Nanobody design against the SMI1-KNR4 cell-wall protein

The target, SMI1-KNR4 cell-wall protein from Marininema halotolerans: MSKQEMIVQMMRDYAVKGEDYFDPMPESKLKEAEALLEVNFPDSYKWYIQNYGHGGLEGVEILGIAQIAMPVVETTIDYRQYGLPQQYIVIEDCGEYVYCLDTSRMENEECPIINWAIWEPIPIDEFDDFYSFLIDRFQGTIDNMDDDDEL

The starting nanobody, numbered sequentially along its chain: QVQLVESGGGLVQAGGSLRLSCAASGFTFSIYAMGWYRQAPGKEREFVAAIGWDGEIAYYADSVKGRFTISRDNAKNTVYLQMNSLKPEDTAVYYCAVKLFSSSTGKTNGMYWGQGTQVTVSS

Backbone model:
Amino acid sequence: MSKQEMIVQMMRDYAVKGEDYFDPMPESKLKEAEALLEVNFPDSYKWYIQNYGHGGLEGVEILGIAQIAMPVVETTIDYRQYGLPQQYIVIEDCGEYVYCLDTSRMENEECPIINWAIWEPIPIDEFDDFYSFLIDRFQGTIDNMDDDDEL
Amino acid sequence: QVQLVESGGGLVQAGGSLRLSCAASGFTFSIYAMGWYRQAPGKEREFVAAIGWDGEIAYYADSVKGRFTISRDNAKNTVYLQMNSLKPEDTAVYYCAVKLFSSSTGKTNGMYWGQGTQVTVSS
């Protein structure tokens, strides 16, 4: 099973009631976001936006593009005011730290995912690509759901 | 500081028109979606209209579709609500809104509101 197929299965099996609908986004909105941020997105992240737009499983809000909002653009530009490097794109805001695409290290249309915080001068490499990041984040929240599924 | 200031409310007879304005500051207005909500006495605040960052896509509540038009002027950091064919059930305080997704520097991911402007439609 490919990583993409694993993500599709996770979304189908665990999407929260009343939040089952995601808005797929056309390539034109992707290109607009890339232009505003002055970067190229990795293919895996483009695939996610084109199929789901914005959001994810409970507790994991992947910043993307919606019909009238661009959370990935909005959040990334906001963090740039506090020292986020131009090549880092914020894809999840965890409060005290953010997960970012490091688009300066694009290889084979993919890039690593790093952990960055305003008060920490050195980013931490955490995942090789967006698919690996997403599977890990989703599996983490799925494991917590299993602990709480009594009724 | 996010600041949203609504204006243009007032008293109008049924069938009349009003244009609301919302001046925005404290964020990069041109890349955010903007919205209008309203709250009648004793009711929960409800969605009225929203407009995308570049003004190309707008959404409306069914109750106002065809009568209200949302627009924006990114050069003036202003969002508008043109309200035509007003009905008594449109009577409410109207709020301009923006949703911020960033937690930077202690900001909370959530909705920011103006103080509201009263619209009263007499029968």

Every structure and change in binding described here is computed, not measured.

1. Is a mutant with Tyr32 to Phe, Gly52 to Leu and Asp54 to Thr predicted to improve on the starting nanobody? No, it is a step backward. Originally, Tyr32 in CDR1 rests against the target's Glu74, while in CDR2 Gly52 grazes its Ile68 and Asp54 sits near its like-charged Glu32. The mutant cannot be placed reliably, so no single edit can be blamed.

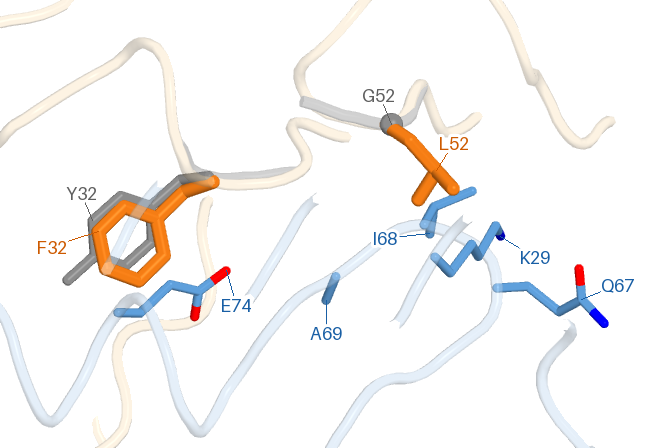
Gly52 to Leu and Tyr32 to Phe are overlaid near Ile68 and Glu74, with old side chains gray, new ones orange and target residues blue. Dashes in these pictures mark polar contacts in a single prediction; the text goes by what most predictions agree on, which may be fewer bonds.

2. Are Ala50 to Pro and Lys107 to Tyr likely to strengthen binding? No, they probably weaken it. Ala50 in CDR2 brushes the target's Ile68, and Lys107 in CDR3 forms a salt bridge with its Asp78. Tyrosine cannot supply that charge, and proline may strain the backbone, but without a dependable pose these remain guesses.

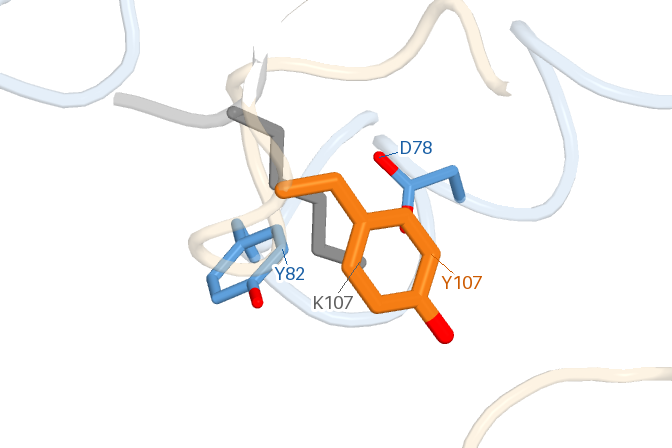
Lys107 to Tyr is overlaid near the target's Asp78 and Tyr82.

3. If we introduce Ala33 to Phe, should we expect the binder to improve? No, expect a decline. This small CDR1 residue lies against the target's Ile68, and the mutant has no convincing placement. There may be no room for a ring.

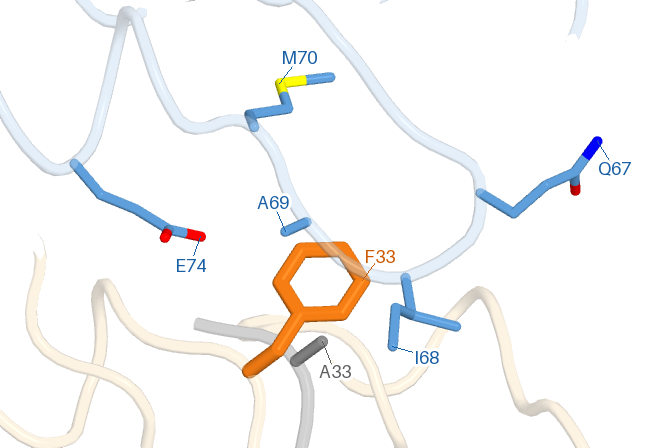
Ala33 to Phe is shown near the target's Gln67, Ile68 and Ala69.

4. What's the verdict on Ile31 to Lys, Ser104 to Gly and Thr105 to Ser? Unfavourable, with weaker predicted binding. Ile31 in CDR1 touches the target's Glu74 and Ile77. In CDR3, Ser104 hydrogen-bonds to the target's Asp78 and Tyr79, and joins Thr105 against its Tyr82. Adding charge and trimming side chains could disturb both patches, though the mutant's pose is too uncertain to tell.

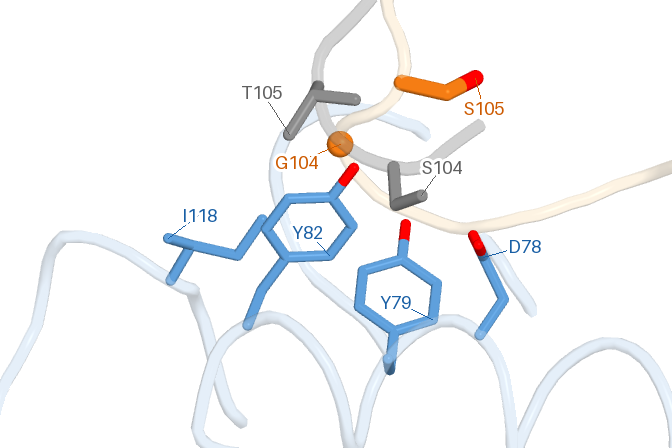
Ser104 to Gly and Thr105 to Ser are overlaid near the target's Asp78, Tyr79 and Tyr82.

5. Are the CDR3 edits Lys99 to Leu, Ser102 to Gly and Ser103 to Asn predicted to be an improvement? Yes, a large one, and this mutant becomes the running best. Lys99 grazed the target's Glu74, whereas leucine has no lasting contact. Position 102 trades the target's Thr75 and Asp78 for a backbone hydrogen bond to Glu74, and position 103 loses its backbone bond to the target's Asp93.

Elsewhere, Ser104 loses some contacts, Ile31 moves from the target's Glu74 to its Leu36 and Val73, and Asp54 forms a salt bridge with its Lys29. Better seating of CDR1 and CDR2 may explain the gain, but no edit is isolated.

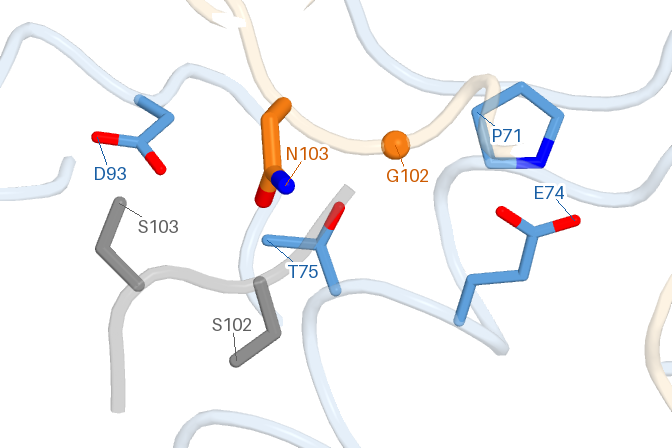
Ser102 to Gly and Ser103 to Asn are overlaid near the target's Glu74, Thr75 and Asp93.

6. Are Ile57 to Leu and Gly102 to Ser likely to tighten binding? No, they probably loosen it. In CDR2, leucine keeps the target's Gln67 but loses Ile68, while Ser102 gives up the backbone bond to the target's Glu74. Either loss could matter.

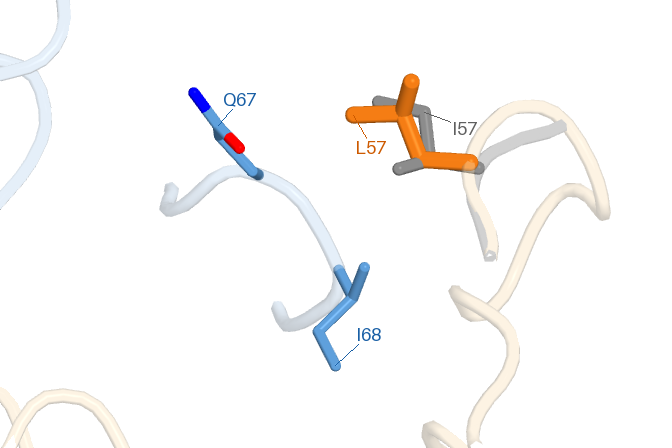
Ile57 to Leu is shown beside the target's Gln67 and Ile68.

7. Should we expect Gly52 to Trp to help? No, expect a steep decline. Glycine just reaches the target's Ile68, and with tryptophan no reliable pose emerges. As with leucine in the first mutant, bulk here may crowd the target's loop.

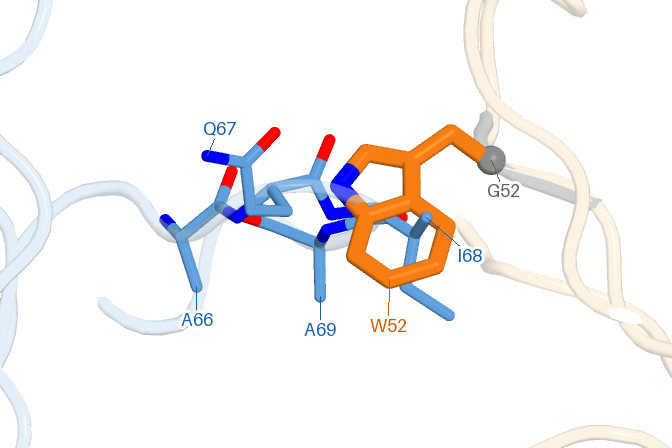
Gly52 to Trp is overlaid near the target's Ala66, Gln67, Ile68 and Ala69.

8. How does Asn103 to Ser fare? Favourably: predicted binding improves, and the running best regains its original serine. Asparagine brushed the target's Thr75 and Asp93, and serine brushes Glu61, Leu63 and Asp93. The smaller side chain may fit more easily, but such faint contacts explain little.

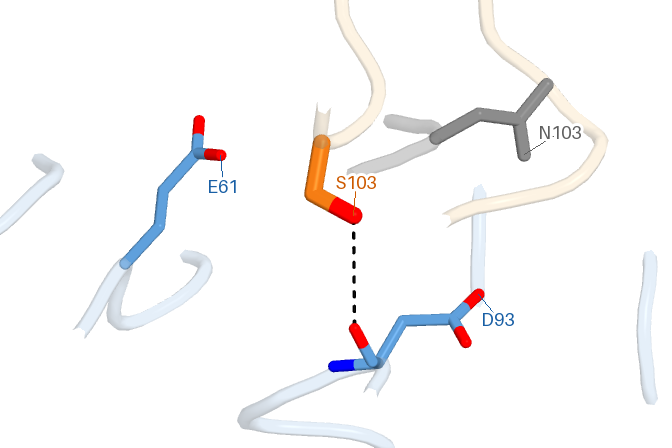
Asn103 to Ser is shown near the target's Glu61 and Asp93.

9. Are Gly102 to Ser and Lys107 to Tyr predicted to beat the running best? Yes, and both are carried forward. The pose shifts, and position 102 moves from grazing the target's Glu74 to grazing its Glu61. Lys107 lay against the target's Tyr79, whereas tyrosine rests on Ile68 and hydrogen-bonds to the backbone of Gln67 and Ile68, a plausible job for a ring with a polar tip.

The binder's Phe101 leaves Ile68 for the target's His54, Ala66 and Pro71, while its Asp54 salt bridge and Ile57's contact with Gln67 lapse. Both edits appeared in earlier losing mutants, so context seems to matter.

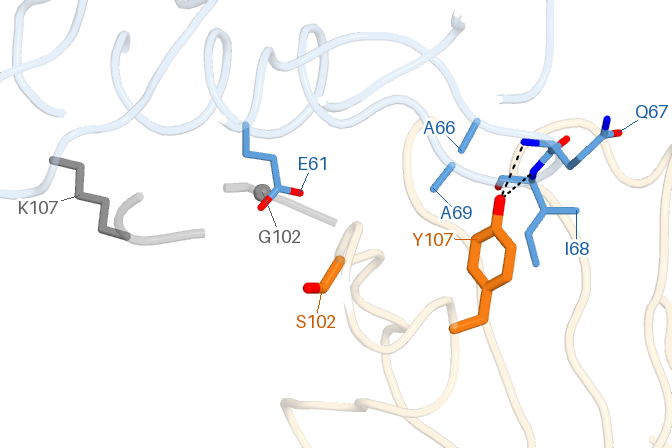
Lys107 to Tyr and Gly102 to Ser are overlaid near the target's Glu61, Gln67 and Ile68.

10. Is Ser104 to Gly likely to strengthen binding? No, it probably weakens it. Neither residue holds a steady contact with the target, so the interface offers no explanation. Glycine may make CDR3 too flexible.

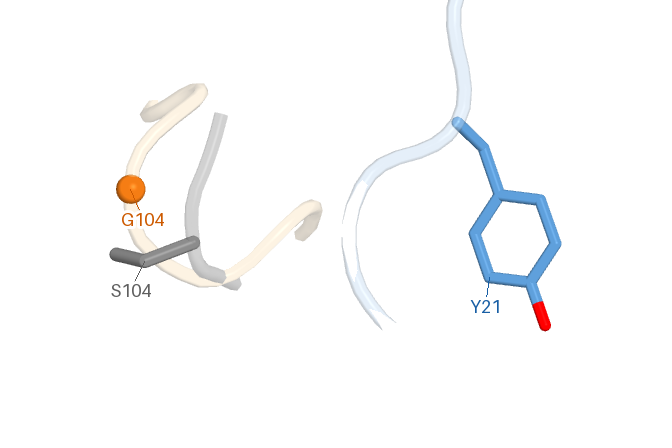
Ser104 to Gly is shown with the target's Tyr21.

11. If we introduce Phe101 to Asn, should we expect progress? No, expect a sharp decline. The CDR3 ring lay against the target's His54, Ala66 and Pro71, whereas asparagine reaches only Ala69. The pose shifts and Tyr107 lets go of the target's Ile68, although Asp54 regains its salt bridge. A small polar amide seems unable to replace this broad nonpolar anchor.

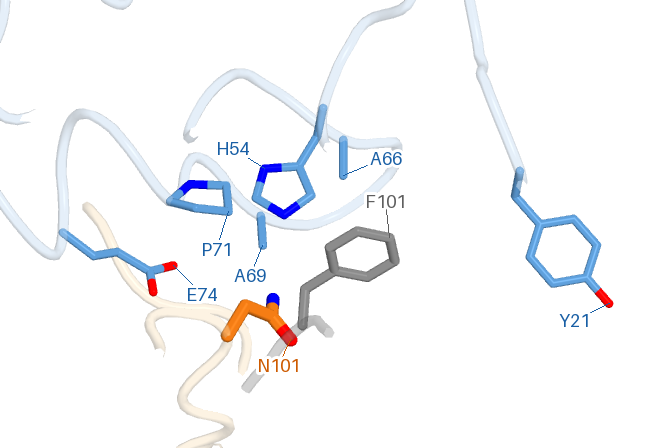
Phe101 to Asn is shown among the target's His54, Ala66, Ala69 and Pro71.

12. What's the verdict on Tyr59 to Ile? Favourable: computed binding improves, giving a new running best. Both residues sit against the target's Ile68 from CDR2, so the contacts alone do not explain the gain. A compact, branched hydrocarbon may fit that nonpolar neighbour better.

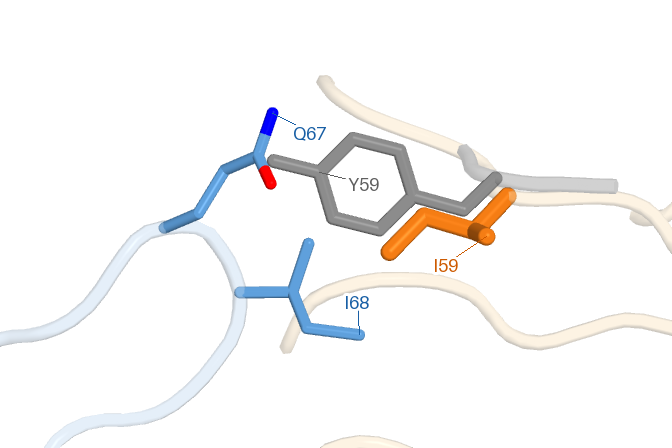
Tyr59 to Ile is shown beside the target's Gln67 and Ile68.

13. Is Ala50 to Pro, alone, predicted to be an improvement? No, it is a setback. Proline presses on the target's Ile68, which alanine only brushed. The binder's Glu56 and Ala58 also reach Ile68, and Glu56 hydrogen-bonds to the target's Gln67. But Ala33 and Ile57 lose Ile68, and Trp53 loses the target's Lys29. Proline may distort CDR2, displacing better contacts than it creates.

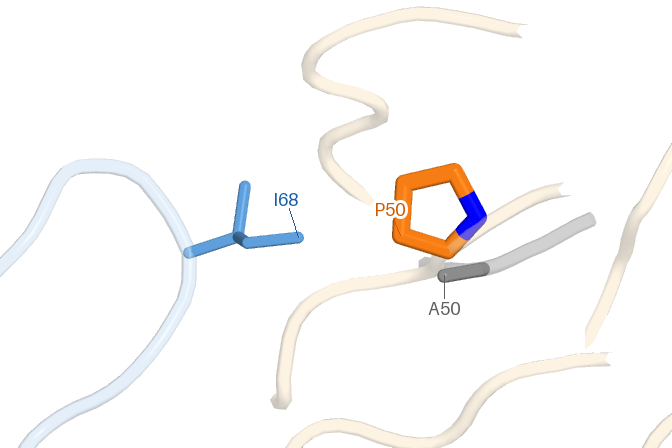
Ala50 to Pro is shown beside the target's Ile68.

14. Are Trp53 to Gly, Ile57 to Val and Leu100 to Thr likely to strengthen binding? No, they probably weaken it greatly. Trp53 in CDR2 spans the target's Lys29, Glu32, Ile68, Ala69 and Met70, hydrogen-bonding to Glu32, and glycine keeps none of this. Val57 holds the target's Ile68 but loses Gln67, while position 100 still just grazes its Glu74. The binder's Ile31 and Phe101 also lose contacts. The missing tryptophan is the likeliest cause, though it is not tested alone.

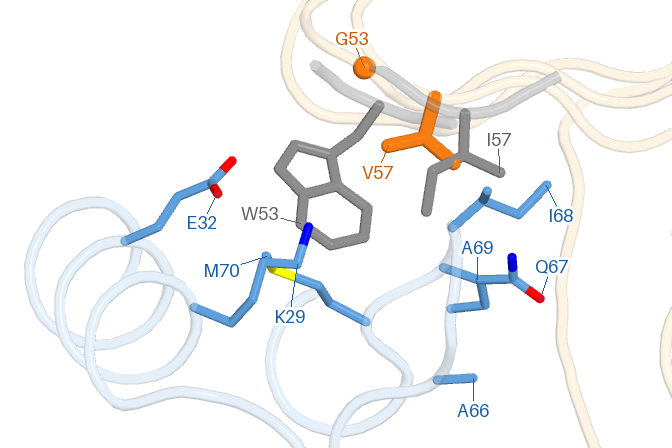
Trp53 to Gly and Ile57 to Val are shown near the target's Lys29, Glu32, Gln67 and Ile68.

15. With Ile59 to Met, Phe101 to Ser and Ser102 to Arg, should we expect a better binder? No, expect a much poorer one. Met59 stays on the target's Ile68. Ser101 keeps the target's Pro71 and hydrogen-bonds to Glu74, but loses His54 and Ala66. Arg102 gains a salt bridge with the target's Glu61 and contacts with Leu63 and Asp93, yet the pose shifts and Ser103 loses its hold on Glu61. The new polar contacts apparently cannot repay these losses.

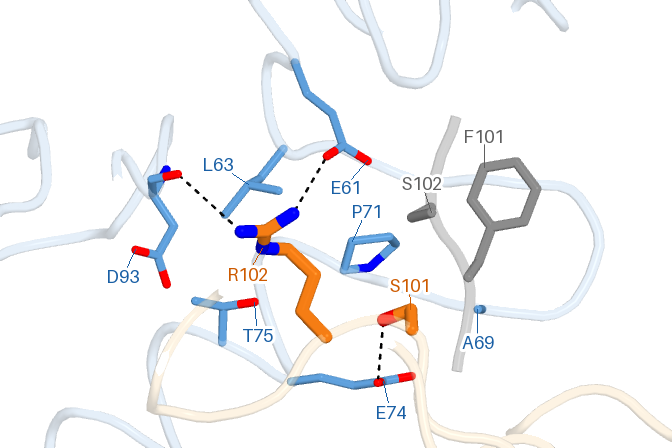
Phe101 to Ser and Ser102 to Arg are shown near the target's Glu61, Pro71, Glu74 and Asp93.

16. Where does Ser103 to Gly leave us? With far weaker predicted binding. By now, serine nestles against the target's Glu61 and hydrogen-bonds to it through both backbone and side chain. Glycine keeps the backbone bond and adds one to the target's Tyr21, while Ile31 slips off its Leu36. This suggests that the hydroxyl, well suited to a carboxylate, helps hold CDR3 in place.

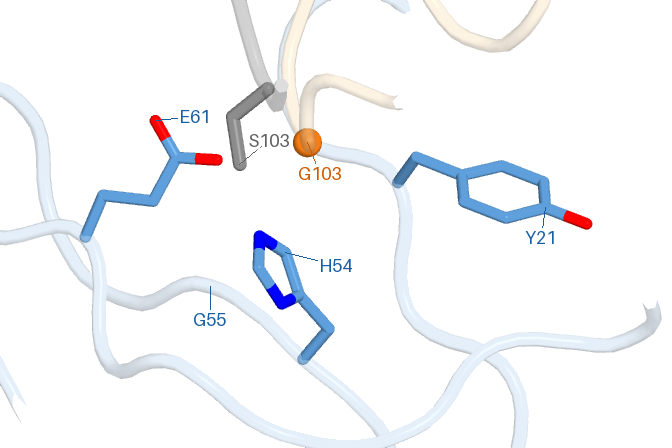
Ser103 to Gly is shown near the target's Tyr21 and Glu61.

17. Is Gly52 to Trp predicted to improve on the current running best? No, it is a long step backward. Glycine still skims the target's Ile68, and the mutant again has no trustworthy pose. The intervening edits apparently make no room for it.

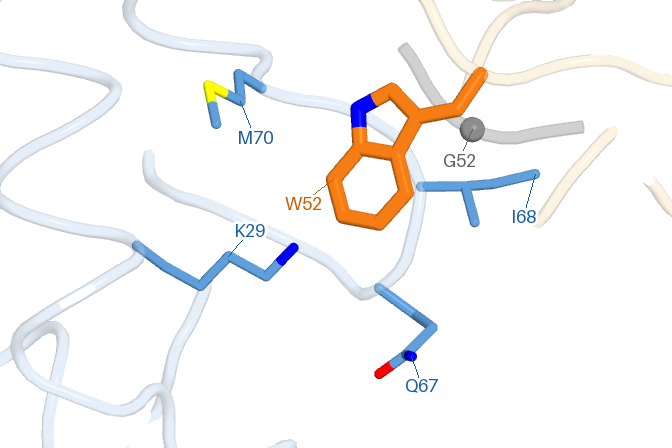
Gly52 to Trp is shown near the target's Lys29, Gln67, Ile68 and Met70.

18. Are Ser102 to Asp and Ser103 to Asn likely to strengthen binding? No, they probably weaken it. Asp102 puts a negative charge near the target's Glu61, which serine merely brushed. Asn103 keeps its packing and backbone bond to Glu61 but lacks the side-chain bond. Repulsion and the lost bond may both contribute.

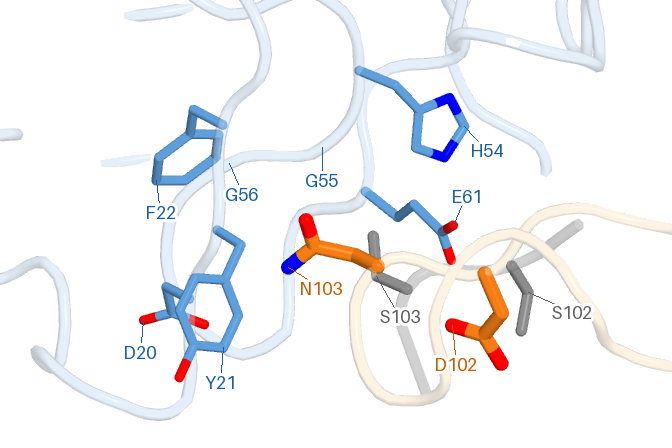
Ser102 to Asp and Ser103 to Asn are shown near the target's Tyr21, His54 and Glu61.

The overall best is mutant 12, carrying Tyr59 to Ile, Lys99 to Leu and Lys107 to Tyr. It has a confidently modelled interface and is predicted to bind far better than the start.

Its sequence: QVQLVESGGGLVQAGGSLRLSCAASGFTFSIYAMGWYRQAPGKEREFVAAIGWDGEIAIYADSVKGRFTISRDNAKNTVYLQMNSLKPEDTAVYYCAVLLFSSSTGYTNGMYWGQGTQVTVSS

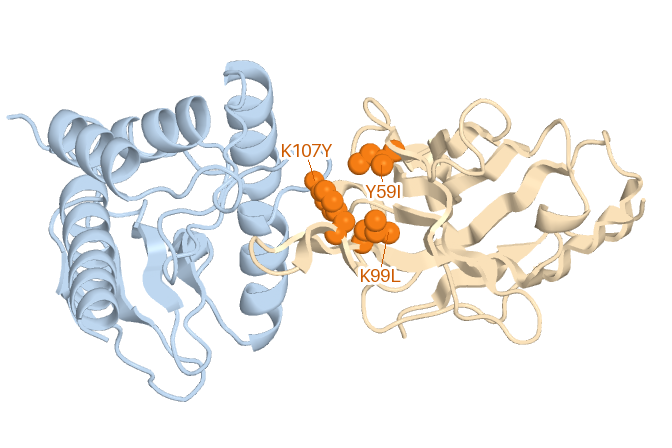
The final complex has the target in pale blue, the binder in pale orange and side chains that differ from the start as orange spheres.

What does this target want? The predictions favour surrounding its loop residue Ile68 with the binder's Ala33, Trp53, Ile57, Ile59 and Tyr107, the last also hydrogen-bonding to the loop's backbone. They favour aromatic bulk at binder positions 53 and 101, and a small hydroxyl side chain at 103 for the target's Glu61. Against the target's helices, the best model places nonpolar Ile31 on Leu36, Val73 and Ile77, Tyr32 on Glu74, and acidic Asp54 by Lys29. Leu99 is retained, though it has no steady contact and is never tested alone.

The predictions discourage bulk at binder positions 33 and 52, proline at 50, glycine at 103 or 104, small replacements for the aromatic anchors and, more tentatively, negative charge at 102.